The surface covered by the binder consists mostly of loops, where the rings of two tryptophans, a phenylalanine and a proline lie alongside polar and charged side chains. It belongs to a family 3 carbonic anhydrase from Pseudomonadota, and the sequence used may be a single domain of that protein. The structures and binding effects described here all come from computation rather than measurement.

Target sequence: MIYELDGIAPELAEDTWVAPDANLIGRVVLEAGASVWFGATLRGDNEEIRIGVGSNVQENSVFHTDMGYPLQVGRDCTIGHKAMLHGCTIGDGSLIGSGGDGAQWRADRAGVPESGPVR

The starting design, an 88-residue minibinder: GSIKRIESVEEALEYAEEMIDEKLEENGLEIEDYSFEEPVFMVGDFKFGVMKNKNRLEIGMTSEKDGEETYLHFVYNKKTKILFIEEN

Predicted complex (target, then binder):
């Protein structure tokens, strides 16, 4: 399901794949070849959620953003089942394990990468 | 997750089918005709997705019962010939 919020709808590039029961809301950008799998929810109501080229967001993952904290997934990433990500930056070629608020790179105001749960 | 080296897309599909059939049987489902030509389909309570492009093959199957998720997810990279498998 694809939802407009505040006049902004998700943008899907070529060769993207979105499961019928996945929910994309507002400021969501899927770059070429990106995919979003069953039951995943990407809610870009504050800042942009961007899924890089060829990256997958697997089943039942939940993505959200806060003001000043966009969520960016690099190219060729695998975001495992039930991942919960919030306002963070995931570097190219990353693997986030299933069930994880696992290792992730956070874009903080100091620019220093930190791994750990994102609040 | 596990990693397998698979020489072709055809072999990756065969490997995936064998694991999928076993998972379906373990969950009490009768194996029916299915193919990876449909982008979305059902076998029993399992939802299947098949994504194919020039660089990758991905196959996902998932079911959730009583808060428990059962799944297989296959990612085959056509350049590196690596099949990544995630399961529960």
């Amino acid at each position: 399901m694809i939802y407009e919020l505040d006049g902004i709808a998700p943008e899907l590039a070529e060769d993207t794949w979105v499961a019928p029961d996945a929910n994309l809301i507002g400021r969501v950008v899927l770059e070429a070849g990106a995919s979003v799998w069953f039951g995943a929810t990407l809610r870009g109501d504050n800042e942009e959620i961007r899924i890089g080229v060829g990256s997958n967001v697997q089943e039942n993952s939940v993505f959200h953003t806060d003001m000043g904290y966009p969520l960016q997934v690099g190219r060729d990433c695998t975001i495992g089942h039930k991942a919960m990500l919030h306002g963070c930056t995931i570097g190219d070629g990353s693997l986030i394990g299933s069930g994880g608020d696992g290792a992730q790179w956070r874009a903080d105001r100091a620019g220093v990468p930190e791994s750990g749960p994102v609040r | 997750g596990s990693i397998k080296r698979i020489e072709s897309v055809e072999e990756a599909l065969e490997y995936a089918e064998e694991m999928i059939d076993e998972k379906l049987e373990e969950n009490g489902l009768e194996i029916e005709d299915y193919s990876f030509e449909e982008p979305v389909f059902m076998v029993g309570d399992f939802k299947f997705g098949v994504m194919k492009n020039k660089n990758r093959l991905e196959i996902g199957m998932t079911s959730e019962k009583d808060g428990e998720e059962t799944y297989l997810h296959f990612v085959y990279n056509k350049k590196t010939k690596i099949l990544f498998i995630e399961e529960n």

The binder meets the target mainly through its β-strands. Each round applies substitutions to the working design, the best so far, and is judged against it. Because they come in groups, their individual effects can only be inferred.

Round 1 combines P39L, V40E and E58H. The binder's Pro39 grazes target Trp17, Val40 rests on Pro20 and Phe38, and Glu58 lies against Trp37 while hydrogen-bonding to Asn56. For this variant, the predicted strength of binding shrinks. Leu39 finds no lasting partner, Glu40 loses Phe38, and His58 keeps its packing but not the hydrogen bond. A carboxylate is probably a poor replacement for valine on this nonpolar patch.

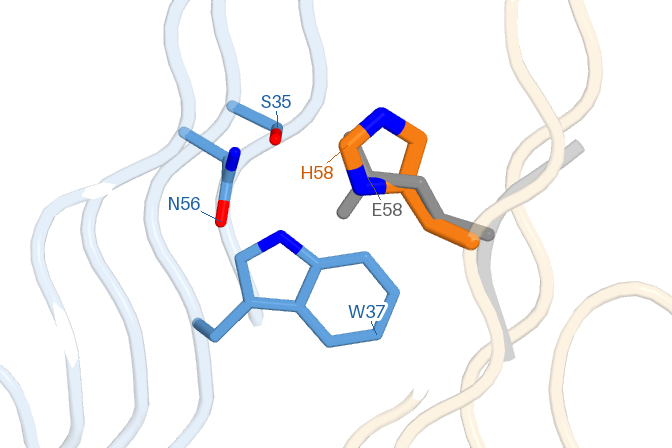
E58H beside target Ser35, Trp37 and Asn56, with the old side chain gray, the new one orange and target residues blue. Each close-up shows one of several predicted models, with close polar atoms joined by dashes; only those that persist from model to model count as bonds in the text.

Round 2 tests G49A and Y71F. The binder's Gly49 only brushes target Trp17, Trp37 and Phe38, while Tyr71 leans on His81 and hydrogen-bonds to Ser98. As a result of these substitutions, modelled affinity decreases. Phe71 lacks the hydroxyl needed for that bond. Ala49 now meets the aromatic rings, but binder Val40 leaves Pro20 and Phe38, suggesting that even a methyl group may crowd the fit.

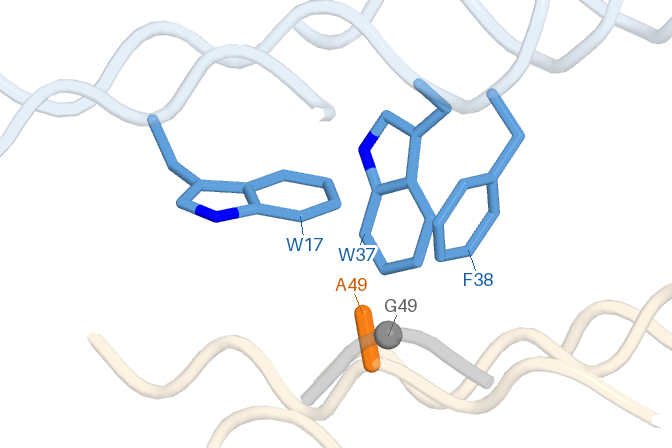
G49A with target Trp17, Trp37 and Phe38.

Round 3 pairs K47L with T62E. The binder's Lys47 forms a salt bridge with target Asp21 and lies along Phe38, and Thr62 touches Phe38 and Glu59. The pair renders the binder less potent at binding the target in the prediction. Leu47 retains Phe38 but cannot form the salt bridge. Glu62 gives up Phe38 and sets its negative charge beside target Glu59, a likely further cost.

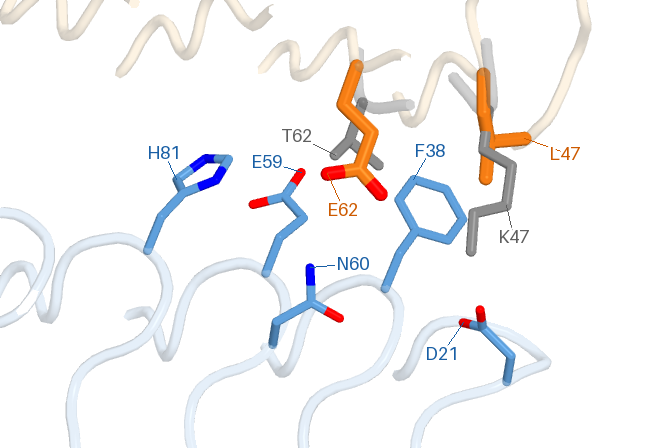
T62E and K47L with target Asp21, Phe38 and Glu59.

Round 4 introduces G67N and E69K. The binder's Gly67 has no stable contact, whereas Glu69 hydrogen-bonds to target Asn60 and His81. When both are applied, contact with the target is expected to weaken. Neither new side chain engages the target, and hydrogen bonds from binder Glu58 and Glu86 also lapse. The site around position 69 seems to prefer a hydrogen-bond acceptor, which lysine is not.

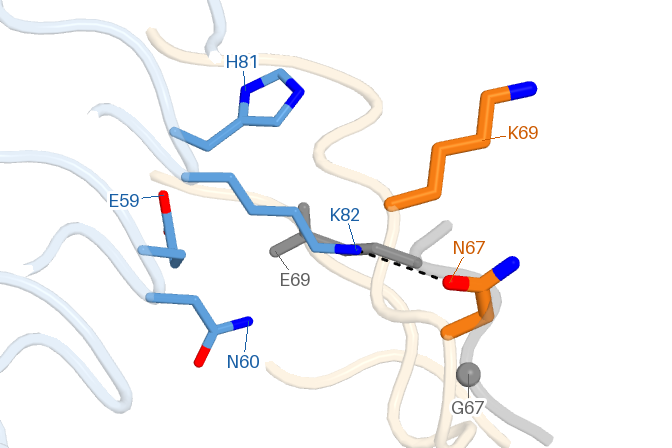
E69K and G67N with target Asn60, His81 and Lys82.

Round 5 brings T62I and F84Y. The binder's Thr62 sits against target Phe38 and Glu59, and Phe84 hardly reaches Thr78. Introduced into this binder, the pair is a large predicted improvement for binding, and both substitutions enter the working design. Ile62 keeps the same partners, while Tyr84 settles against Thr78 and Leu95. Isoleucine preserves threonine's β-branching with more nonpolar surface for the phenyl ring, and tyrosine reaches slightly farther than phenylalanine. Either or both may be responsible.

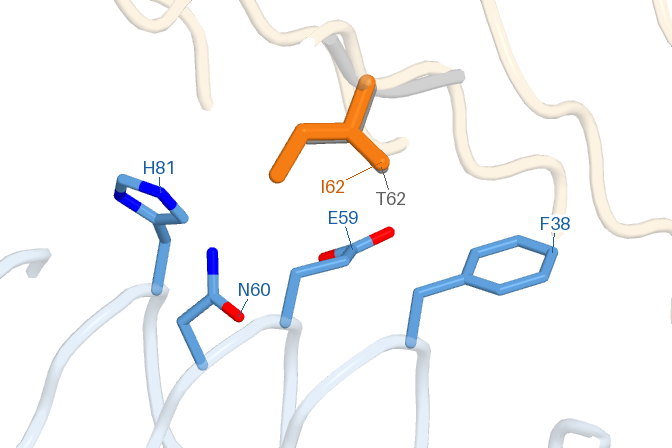
T62I with target Phe38, Glu59, Asn60 and His81.

Round 6 tries M61Y and E64L. The binder's Met61 skims target Glu59, and Glu64 has no regular partner. For this variant, the computed strength of binding falls. The new residues add no contacts, and binder Glu69 loses its hydrogen bond to target His81. Any effect is presumably indirect.

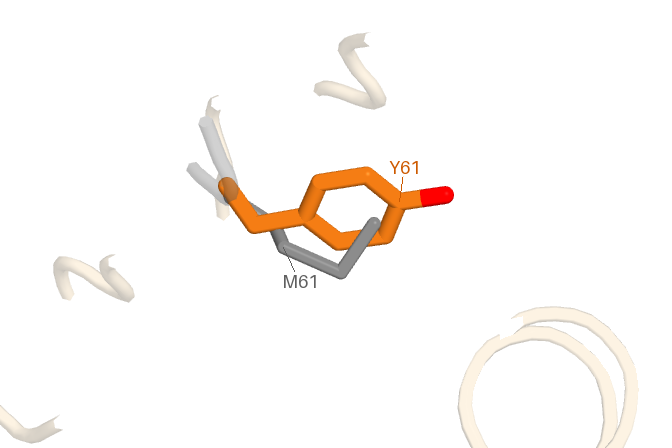
M61Y, with no target residue near enough to be drawn.

Round 7 groups A12M, Y71I and E87S. Of the binder residues replaced, only Tyr71 engages the target, at His81 and Ser98. As a result of these substitutions, predicted affinity decreases. None of the new side chains holds a contact, and binder Glu69 again loses its bond to His81. Together with round 2, this suggests that position 71 benefits from tyrosine's reach and hydroxyl.

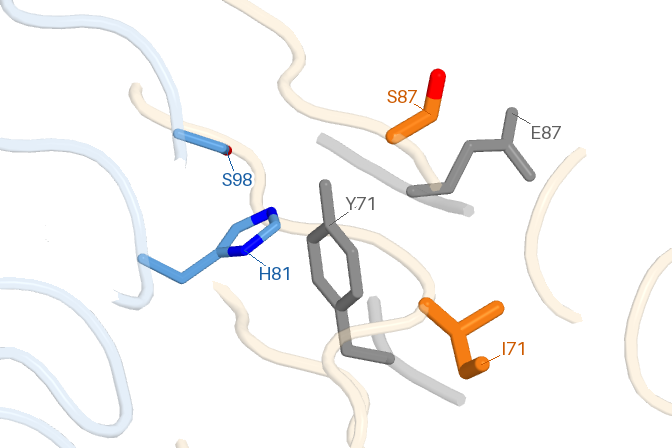
Y71I and E87S with target His81 and Ser98.

Round 8 makes F48Y, I62L and E64S. The binder's Phe48 is in marginal contact with target Phe38, Ile62 lies on Phe38 and Glu59, and Glu64 stays clear. The set is predicted to render the binder less potent at binding the target. Tyr48 and Ser64 add no contacts, Leu62 loses Phe38, and binder Glu58 trades its hydrogen bond to Asn56 for one to Ser35. Since leucine and isoleucine are isomers, shape appears to matter at position 62 as well as hydrophobicity.

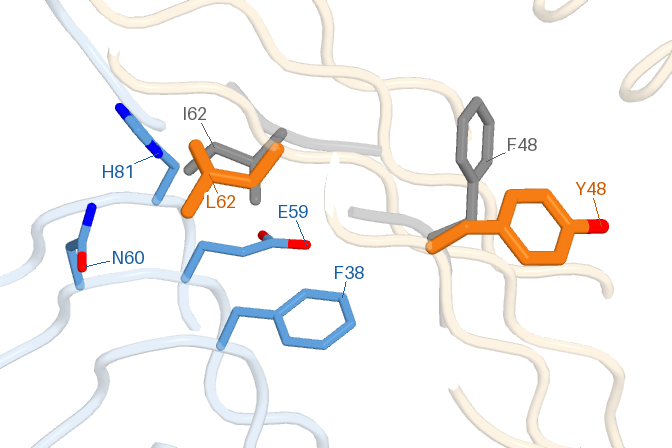
I62L and F48Y with target Phe38 and Glu59.

Round 9 joins E58R and M61K. The binder's Glu58 contacts target Trp37 and Asn56, and Met61 just reaches Glu59. When these are applied, modelled contact with the target weakens sharply. No reliable bound arrangement emerges, so new contacts cannot be read. A long, positive arginine may not fit where glutamate does.

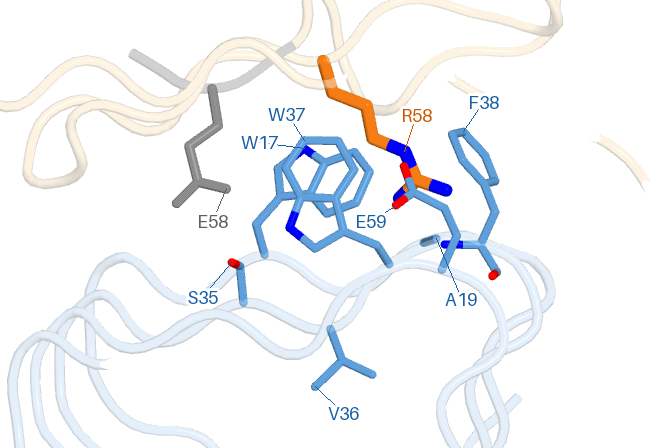
E58R near target Ser35, Trp37 and Phe38, with the variant superimposed on the earlier design's pose.

Round 10 combines N53H, E69D and E86R. The binder's Asn53 brushes target Asp15 and Gly33. Glu69 hydrogen-bonds to Asn60 and His81 and now forms a salt bridge with Lys82, while Glu86 hydrogen-bonds to Ser98. Introduced together, these are a predicted setback for binding. His53 meets Asp15, and the shorter Asp69 keeps the salt bridge but loses the bond to His81. Arg86 only grazes the Ser98 region, and binder Tyr84 parts from Thr78 and Leu95. These losses plausibly outweigh the added contact.

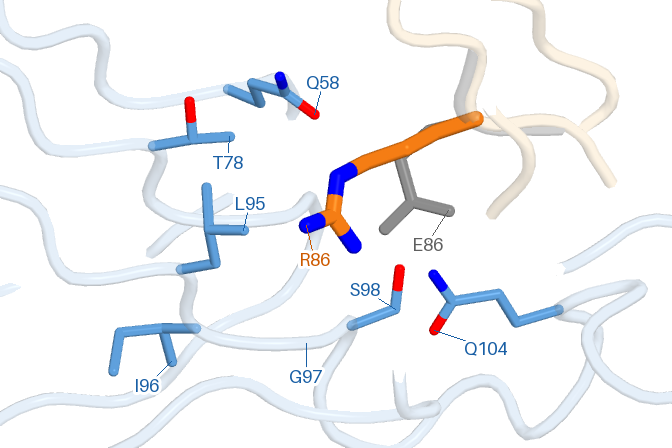
E86R near target Gln58, Thr78, Leu95 and Ser98, with the old binder superimposed on the new pose.

Round 11 tests I20T, P39S and E87S. The binder's Ile20 and Glu87 make no lasting contact, and Pro39 lightly touches target Trp17. For this variant, the predicted strength of binding grows, and all three substitutions are carried forward. Thr20 and Ser87 remain unengaged, but Ser39 hydrogen-bonds to Trp17. That bond is the most visible explanation, although effects on the binder's own fold cannot be excluded.

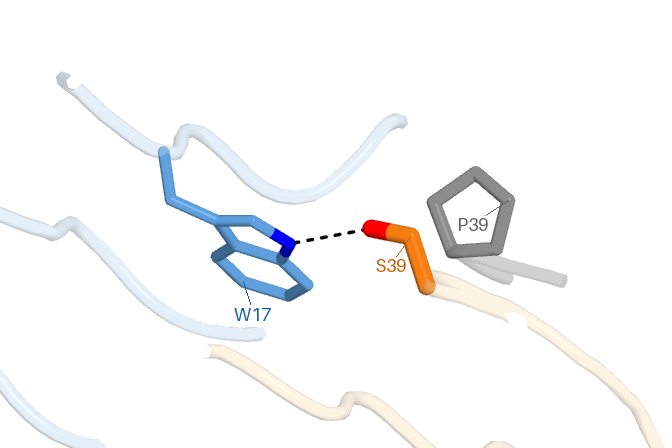
P39S with target Trp17.

Round 12 applies R56M, E58R and E86A. The binder's Arg56 hydrogen-bonds to the target backbone at Gly54 and Cys77, Glu58 to Asn56, and Glu86 to Ser98. As a result of these substitutions, computed affinity decreases steeply. The complex has no dependable pose. Removing these polar anchors together is a likely cause, and E58R is shared with the similar outcome of round 9.

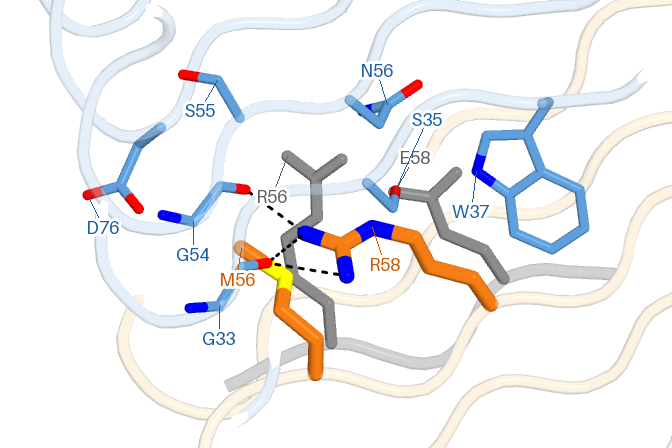
E58R and R56M with target Trp37, Gly54 and Asn56.

Round 13 introduces V40I, N53L and E69R. The binder's Val40 covers target Pro20 and Phe38, Asn53 skims Gly33, and Glu69 pairs with Asn60 and Lys82. The set renders the binder much less potent at binding the target in the model. Ile40 exchanges Phe38 for Trp17, and Leu53 rests on Asp15 and Gly33. Arg69 puts a positive charge near Lys82, so repulsion probably replaces the salt bridge.

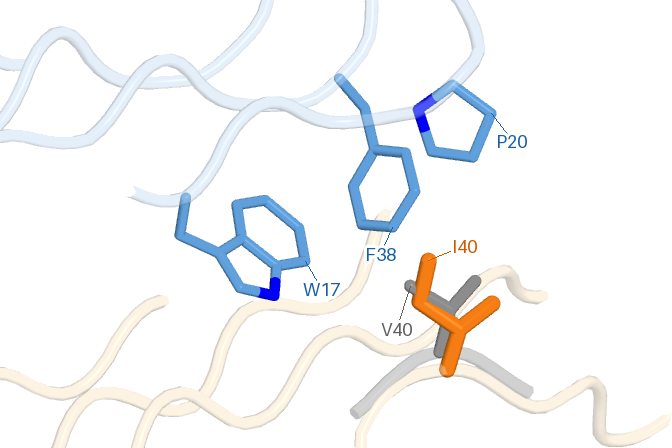
V40I with target Trp17, Pro20 and Phe38.

Round 14 pairs S39K with M51S. The binder's Ser39 hydrogen-bonds to target Trp17, and Met51 lies across Trp17 and Trp37. When both are applied, contact with the target is predicted to weaken greatly. Lys39 loses the hydrogen bond, and binder Glu58 again shifts from Asn56 to Ser35. Ser51 still touches the tryptophans, but presumably covers much less of their rings than methionine does.

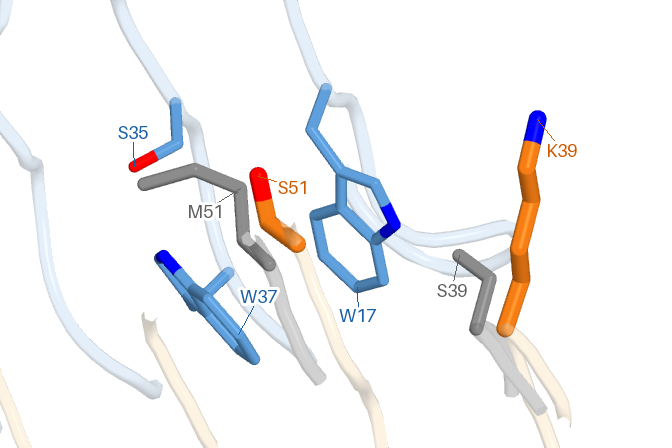
M51S and S39K with target Trp17, Ser35 and Trp37.

Round 15 tries G60E and E86Q. The binder's Gly60 lies just within reach of target Trp37, Phe38 and Glu59, and Glu86 hydrogen-bonds to Ser98. Introduced into this binder, the pair is a large predicted setback for binding. Glu60 presses on Trp37 and Glu59, bringing like charges together, and binder His73 loses its hydrogen bond to Glu59. Gln86 bonds to Gln58 instead of Ser98. Crowding and repulsion at position 60 are plausible causes.

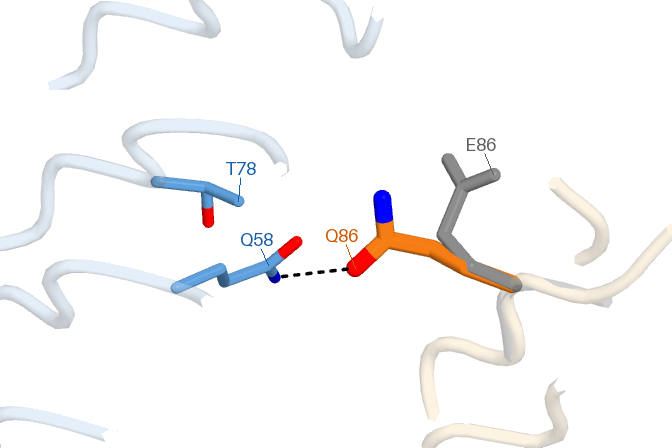
E86Q with target Gln58 and Thr78, with the old binder superimposed on the new pose.

Round 16 makes F48I and L72M. The binder's Phe48 grazes target Phe38, and Leu72 has no persistent contact. For this variant, the expected strength of binding grows, and both substitutions are kept. Neither new side chain gains a partner, though binder Val40 now also reaches target Trp17. The contacts explain little here, and a small adjustment within the binder is one possibility.

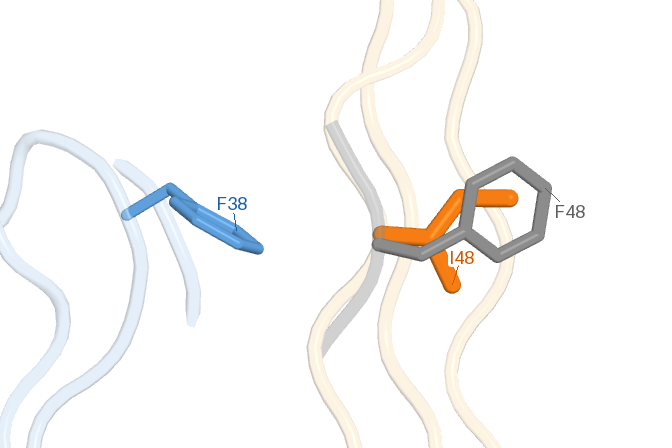
F48I with target Phe38.

The best design overall carries I20T, P39S, F48I, T62I, L72M, F84Y and E87S. It is predicted to bind far better than the starting design, and its interface is modelled with confidence.

Final sequence: GSIKRIESVEEALEYAEEMTDEKLEENGLEIEDYSFEESVFMVGDFKIGVMKNKNRLEIGMISEKDGEETYMHFVYNKKTKILYIESN

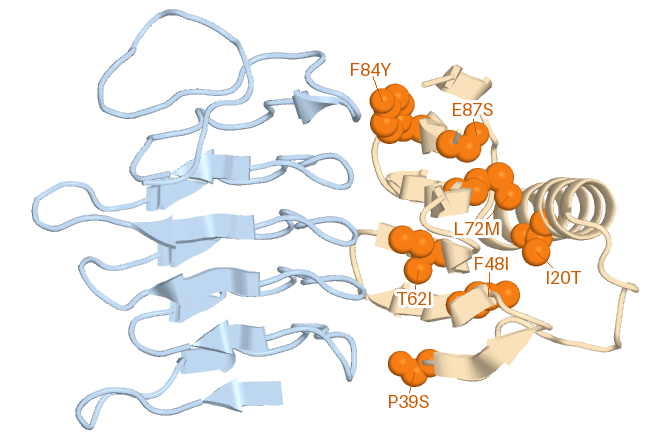
The whole final complex, with the target pale blue, the binder pale orange and side chains that differ from the start as orange spheres.

Against this target, the predictions favor closely fitted nonpolar side chains over Trp17, Pro20, Trp37 and Phe38, supplied by the binder's Val40, Met51 and Ile62. They also favor a small hydrogen-bonding residue at binder position 39 for Trp17, and tyrosine at 84 for Thr78 and Leu95. The preferred polar pairs, binder residue first, are Lys47 with Asp21, Arg56 with the Gly54 backbone, Glu58 with Asn56, Glu69 with Asn60, His81 and Lys82, and both Tyr71 and Glu86 with Ser98. Binder His73 bonds to Glu59 in the final design but is never varied.

The predictions disfavor acids at binder positions 60 and 62 beside the target's Glu59, positive side chains at 58, 69 and 86, and enlargement of binder Gly49 or Gly60. Each preference rests on substitutions made in groups, but together they suggest that added contact counts for little when it comes at the cost of an existing hydrogen bond or salt bridge.